# Antibody edits against a Pleomorphomonas DUF3861 protein

Target, the DUF3861 domain-containing protein from Pleomorphomonas: MPNAKENILAKHRFRVTVDAVPEAAERPLSFEFDSHDDLIALADRLGKTGDDDLLFLVGLKLFGEALLARRDDPLFKDFRPHFGELMKAIKGRRD

Starting antibody Fv, with heavy (HC) and light (LC) chains each numbered sequentially: VH: DVQLQESGPGLVKPSQSLSLTCTVTGYSITIGYDWNWIRQFPGNELEWMGYISYRGDTKYNPSLKSRISITRDTSKNQFFLQLNPVTTEDTATYYCARSWSKPGLFDYWGQGTLVTVSA VL: DIKMTQSPSLMSASPGEKVTMTCSASSSLMAIYWYQQKPRSSPKPWIYLYGDLVSGVPARFSGSGSGTSYSLTISSMEAEDAATYYCQQADSTPLTFGAGTKLEIK

Predicted starting complex, target first:
Amino acid sequence: MPNAKENILAKHRFRVTVDAVPEAAERPLSFEFDSHDDLIALADRLGKTGDDDLLFLVGLKLFGEALLARRDDPLFKDFRPHFGELMKAIKGRRD
Amino acid sequence: DVQLQESGPGLVKPSQSLSLTCTVTGYSITIGYDWNWIRQFPGNELEWMGYISYRGDTKYNPSLKSRISITRDTSKNQFFLQLNPVTTEDTATYYCARSWSKPGLFDYWGQGTLVTVSA
Amino acid sequence: DIKMTQSPSLMSASPGEKVTMTCSASSSLMAIYWYQQKPRSSPKPWIYLYGDLVSGVPARFSGSGSGTSYSLTISSMEAEDAATYYCQQADSTPLTFGAGTKLEIK
Repeated sequence: MPNAKENILAKHRFRVTVDAVPEAAERPLSFEFDSHDDLIALADRLGKTGDDDLLFLVGLKLFGEALLARRDDPLFKDFRPHFGELMKAIKGRRD
Repeated sequence: DVQLQESGPGLVKPSQSLSLTCTVTGYSITIGYDWNWIRQFPGNELEWMGYISYRGDTKYNPSLKSRISITRDTSKNQFFLQLNPVTTEDTATYYCARSWSKPGLFDYWGQGTLVTVSA
Repeated sequence: DIKMTQSPSLMSASPGEKVTMTCSASSSLMAIYWYQQKPRSSPKPWIYLYGDLVSGVPARFSGSGSGTSYSLTISSMEAEDAATYYCQQADSTPLTFGAGTKLEIK
């Protein structure tokens, strides 16, 4: 067999649960998704522990994955490049 | 551990049908991803032909319109390309490839099979 | 269809030289994908999304750009980097590739 070293993208699967506080909802939202990033390891590496930081990080990554999945949706046609610019800007701010 | 391999005839006559098989090992084609056909012409240009998704939905390049059909046999973990009719302009190396269904990056490719369309 | 235009079509570099090749798109994109292909081999994923390197790709590679203009850079050319590089968009179907930049070692 050809001995090509596989360039495998890591696939990270997570569950998201949205429940009410202080009293649990009767029917919390729950779903699973695949992420290009290990979100838990990323949060740890960046030192993100507060609610505001996690809201931004998790929200950004969830929306990014959802937007990628909507390739031909005319609602997002003009917006998609701006999200790409945002991601590039965020990566460029890390020192 | 995931491997894709193309098989089929290497020579096809004009006006006939091109039929290729992609055999997938190490991952079930029904669990996830899109399962694509991509060809590379003698001048090295790459063309995405279409896919069948893990759910069995198909999407085709409009340039191939009614000439292309992609199907699968889940019991054998295989998917198929049929292109009919062919002309000499369909001479190319044909690859099967897996894409992470969004954004469409092709992470695993078969080795490719040359198909020559000649009288 | 979104047209991907790569430049130059052919280039060469000596070991240690910085290499930059470009890819432009006929419409602004969210993300771009790069592949490396060597003779008699299938293309290999190389750079994806927002300049992210595929696992195993050497750190001397980087991807940059946004909107309609993108680049692949090798900070210091090595002999093993001689290959053809393709860019690809997945913002719209049909998915489309550039015509490739062939990179040779001097």

All structures and binding outcomes here are computer predictions, not measurements.

1. What does HC Pro103Ile do in CDR-H3? Result: It is predicted to be very helpful and enters the parent sequence. Proline rests against target Leu68, whereas isoleucine reaches target Leu9 and His36, and LC Tyr48 loses touch with Leu9. HC Gly32 and HC Tyr33 also gain hydrogen bonds to target Lys11 and Leu9, respectively. A larger hydrophobic side chain on a freer backbone probably fits this spot better.

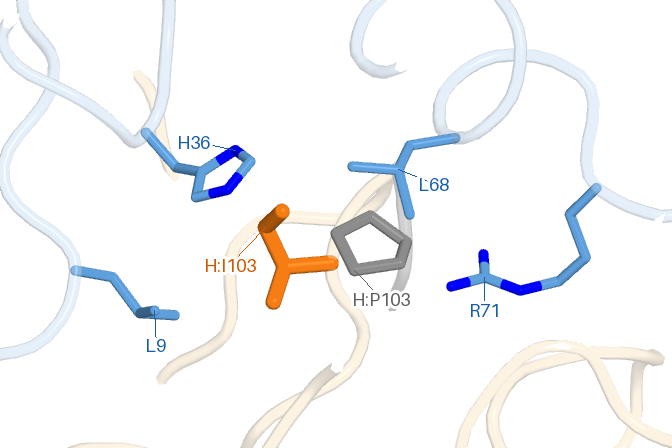
HC Pro103Ile with target Leu9, His36, Leu68 and Arg71; in the close-ups, old side chains are gray, new ones orange and target residues blue. These views use one predicted model apiece and draw its polar contacts as dashes; only those that persist from model to model count as bonds in the text.

2. How do HC Trp100Ser and HC Lys102Pro fare together in CDR-H3? Result: The pair is predicted to be harmful and is dropped. Tryptophan covers target Leu9, Lys11, Asp34, Ser35 and His36, of which serine retains only Leu9. Proline keeps lysine's packing on target Leu68 and Ala69 but loses the salt bridge to Glu65 and the hydrogen bond to the Asp34 backbone. Either loss could be responsible.

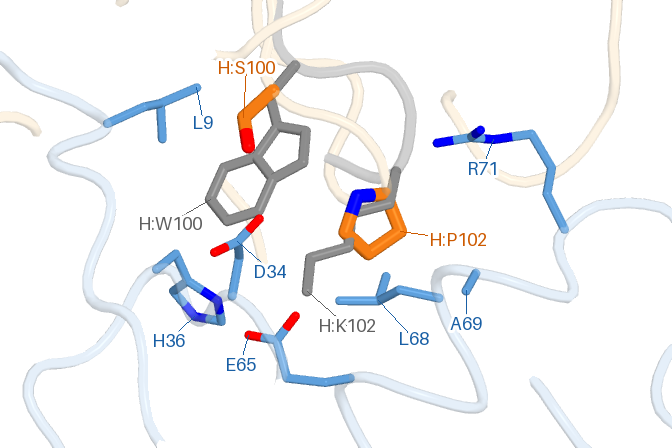
HC Trp100Ser and HC Lys102Pro with target Leu9, Asp34, His36, Glu65, Leu68, Ala69 and Arg71.

3. What follows from LC Val54Met in CDR-L2? Result: The model predicts a helpful edit, and it is carried forward. Valine touches only target Ile8, while methionine lies along Asn7, Ile8 and Leu9. LC Lys44 and LC Pro45 pick up Asn7, although HC Arg98 lets go of it and HC Tyr33 leaves Leu9. The longer, flexible side chain seems to suit the target's N-terminal loop.

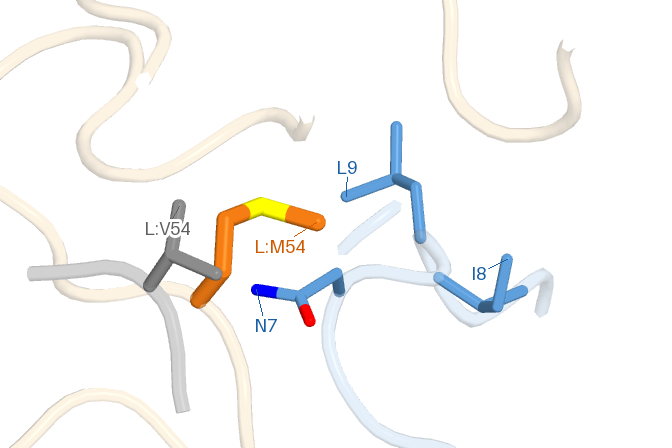
LC Val54Met with target Asn7, Ile8 and Leu9.

4. What about HC Tyr108Asn in CDR-H3? Result: This is predicted to be harmful, so tyrosine stays. Its ring packs against target Ile8, which the small, polar asparagine hardly reaches. New contact between HC Asp107 and target Leu9 apparently cannot replace that hydrophobic cover.

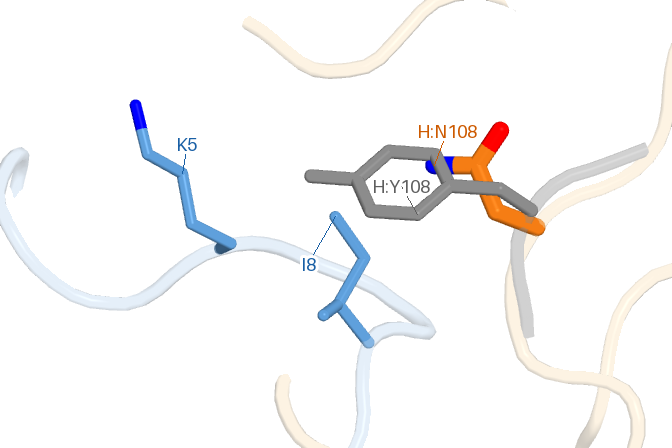
HC Tyr108Asn with target Lys5 and Ile8.

5. How does LC Ser92His in CDR-L3 compare? Result: It is predicted to be harmless but no improvement, and the parent sequence stands. Both residues only graze target Arg71 and Asp72, suggesting that this position contributes little. Added contact between LC Tyr50 and target Lys88 makes no evident difference.

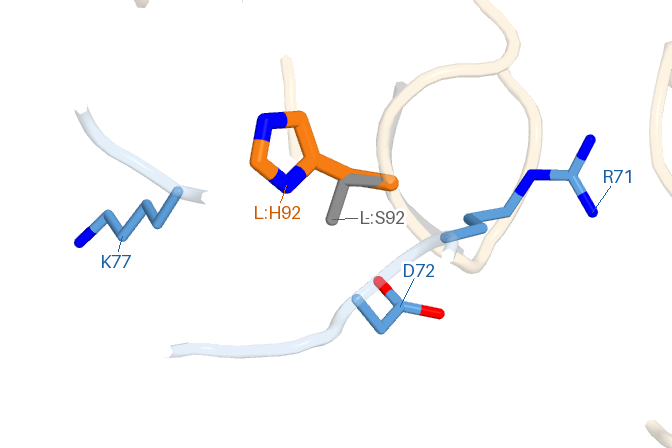
LC Ser92His with target Arg71, Asp72 and Lys77.

6. What happens with LC Met30Tyr in CDR-L1? Result: The prediction is that it is very harmful, and it is discarded. Methionine nestles among the target's helical residues Leu67, Leu68, Arg80 and Phe83. With tyrosine, the model cannot place the antibody reliably, so there are no new contacts to compare. A rigid ring may be too bulky for this space.

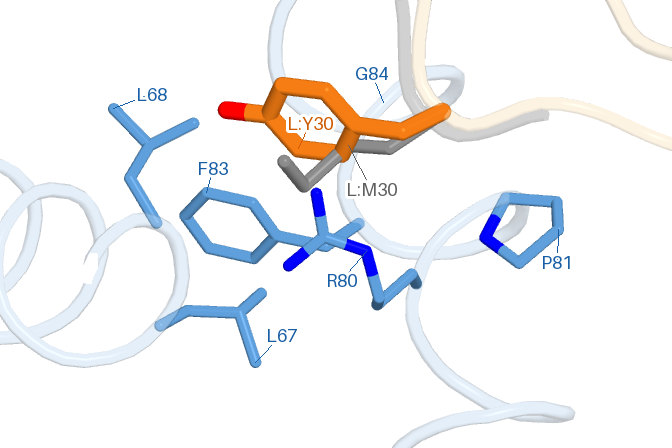
LC Met30Tyr with target Leu67, Leu68, Arg80, Pro81, Phe83 and Gly84.

7. What comes of pairing HC Lys102His in CDR-H3 with LC Thr93Val in CDR-L3? Result: Together they are predicted to be harmful, and neither is kept. Histidine trades the salt bridge with target Glu65 for a hydrogen bond and loses the bonds to Asp34 and Arg71. Valine keeps the backbone bond to target Asp72 but lacks threonine's hydrogen-bonding hydroxyl. Both edits weaken polar contacts, so the cost cannot be assigned to one.

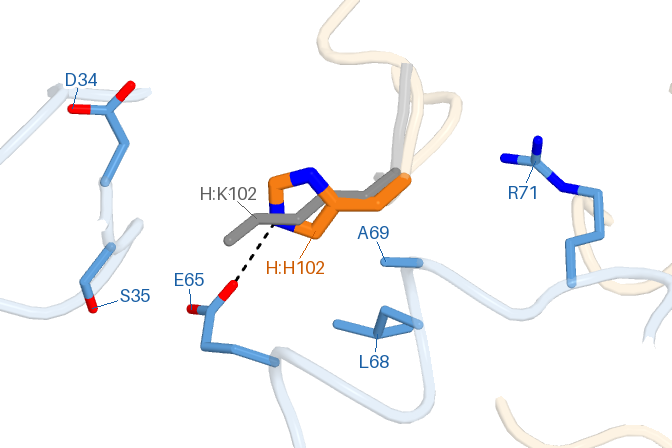
HC Lys102His with target Asp34, Ser35, Glu65, Leu68, Ala69 and Arg71.

8. What is the effect of LC Leu29Lys in CDR-L1? Result: It is predicted to be very harmful and is set aside. Leucine only brushes target Pro81, yet lysine leaves the complex with no trustworthy arrangement. The contacts do not explain this; leucine may support the loop that presents LC Met30.

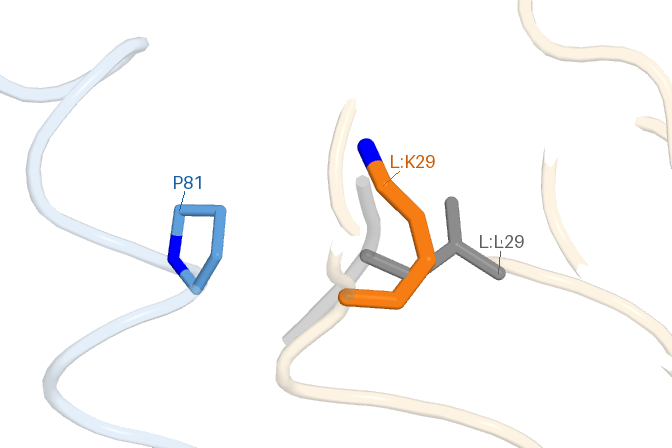
LC Leu29Lys with target Pro81.

9. How does LC Ser55Thr fare in CDR-L2? Result: A harmless edit is predicted, with no gain, and serine remains. Threonine adds packing against target Ala4, Lys5 and Glu6 and preserves the backbone-to-backbone hydrogen bond with Asn7. Extra contact at this end of the target seems to be worth little.

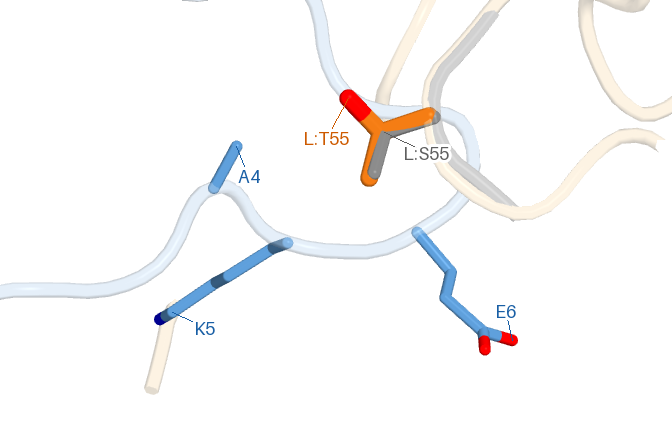
LC Ser55Thr with target Ala4, Lys5 and Glu6.

10. What do LC Tyr50Trp and LC Ser55Leu do together in CDR-L2? Result: They are predicted to be harmless, leaving the parent sequence as it is. Tryptophan extends tyrosine's packing on target Gly84, Met87 and Lys91 to Phe83 and Lys88, while leucine makes the same contacts as threonine in design 9. However, LC Leu49 loses target Leu68, and the backbone bond to Lys88 moves from LC Gly65 to LC Gly63. Gains and losses may cancel.

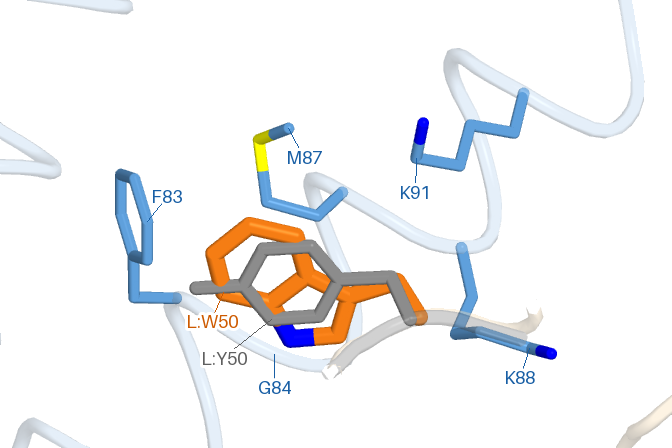
LC Tyr50Trp with target Phe83, Gly84, Met87, Lys88 and Lys91.

11. What does HC Asp107Pro bring to CDR-H3? Result: The edit is predicted to be harmful and is not retained. Aspartate packs on target Ile8 and hydrogen-bonds to the Leu9 backbone, whereas proline merely rests on Leu9. HC Leu105 loses target Leu9 and HC Gly32 loses target Lys11, suggesting that proline also disturbs the loop's fit.

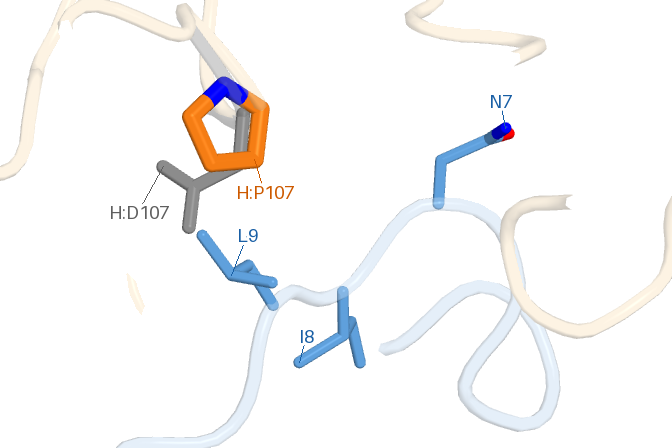
HC Asp107Pro with target Asn7, Ile8 and Leu9.

12. What follows from HC Gly32Asp in CDR-H1 with HC Ile103Tyr in CDR-H3? Result: The pair is predicted to be helpful, and both join the parent sequence. Aspartate replaces glycine's backbone bond to target Lys11 with a salt bridge, though it sits near the like charge of target Asp34. Tyrosine keeps isoleucine's packing on target Leu9 and His36, extends it to Glu65 and Leu68, and hydrogen-bonds to Glu65 and the His36 backbone. LC Tyr48 also gains a bond to His36. A ring with a polar tip plausibly suits this mixed surface, but either edit could supply the gain.

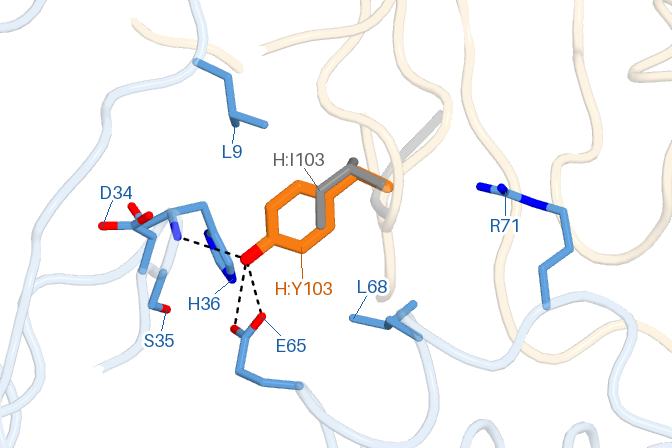
HC Ile103Tyr with target Leu9, Asp34, Ser35, His36, Glu65, Leu68 and Arg71.

13. How does HC Tyr103Arg compare in CDR-H3? Result: It is predicted to be very harmful, and tyrosine is kept. Arginine forms a salt bridge with target Glu65, hydrogen-bonds to His36 and still touches Leu68, but gives up the packing on Leu9 and His36 that isoleucine and tyrosine share. HC Lys102 loses its bonds to target Glu65 and Asp34, and HC Ser101 its bond to target Arg71. The new charge appears to compete with its neighbour for Glu65.

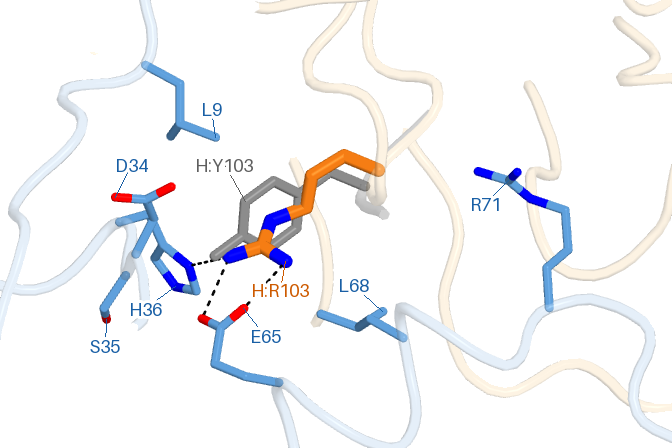
HC Tyr103Arg with target Leu9, Asp34, Ser35, His36, Glu65, Leu68 and Arg71.

14. What happens with LC Ser92Asn in CDR-L3? Result: The model predicts it to be harmless, without benefit, so it is not adopted. Asparagine turns serine's glancing contact into a hydrogen bond with target Asp72. At the interface's edge, such a bond may offer little over bonding to water.

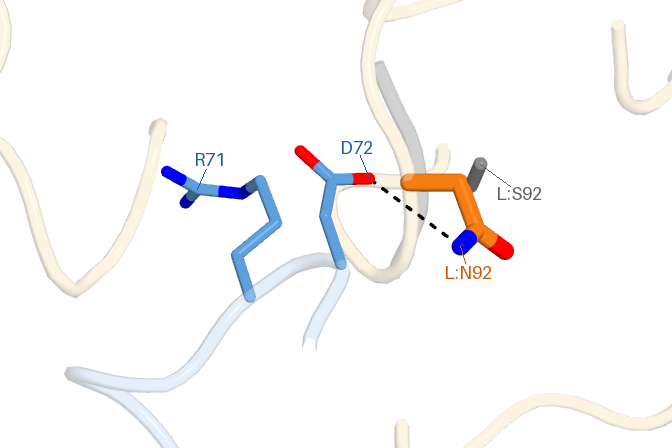
LC Ser92Asn with target Arg71 and Asp72.

15. What comes of HC Tyr33Phe in CDR-H1 with LC Tyr50Arg in CDR-L2? Result: This combination is predicted to be very harmful and is dropped. Phenylalanine largely loses tyrosine's contact with target Lys11. Arginine keeps target Met87 but loses Gly84, Lys88 and Lys91, and contacts from LC Pro45, Leu49 and Gly65 disappear despite a new bond from LC Ser66 to target Glu85. The target's lysines may repel arginine, though the two edits' effects cannot be separated.

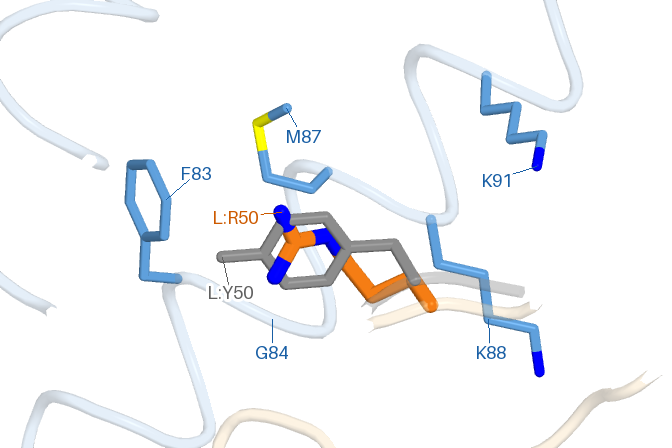
LC Tyr50Arg with target Phe83, Gly84, Met87, Lys88 and Lys91.

Design 12 is the best overall, with a confident modelled interface and far better predicted binding than the start. It carries HC Gly32Asp, HC Pro103Tyr and LC Val54Met.

Final sequence: VH: DVQLQESGPGLVKPSQSLSLTCTVTGYSITIDYDWNWIRQFPGNELEWMGYISYRGDTKYNPSLKSRISITRDTSKNQFFLQLNPVTTEDTATYYCARSWSKYGLFDYWGQGTLVTVSA VL: DIKMTQSPSLMSASPGEKVTMTCSASSSLMAIYWYQQKPRSSPKPWIYLYGDLMSGVPARFSGSGSGTSYSLTISSMEAEDAATYYCQQADSTPLTFGAGTKLEIK

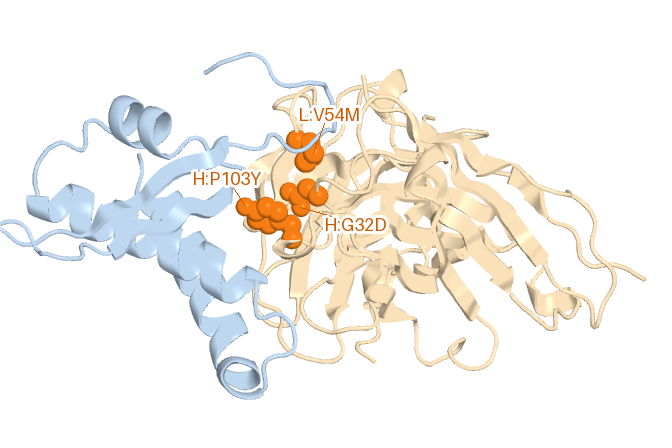
The final complex, with the target pale blue, the antibody pale orange and side chains that differ from the start as orange spheres.

What does this target want from a binder? The predictions favor hydrophobic cover for target Asn7 to Leu9 and His36, supplied by LC Met54, HC Tyr108 and an uncharged, bulky residue at HC 103, with tyrosine in the best design. Against the target's helices, they favor flexible LC Met30, supported perhaps by LC Leu29, and an aromatic ring at LC 50. They also favor keeping HC Asp107 and, on evidence from paired edits, broad HC Trp100, positive HC Lys102 at target Glu65, and HC Asp32 and Tyr33 at target Lys11. LC 55 and LC 92 tolerate the substitutions tried without predicted gain. The predictions argue against positive charge at HC 103, LC 29 and possibly LC 50, tyrosine at LC 30, proline at HC 103 or 107, and a small polar residue at HC 108.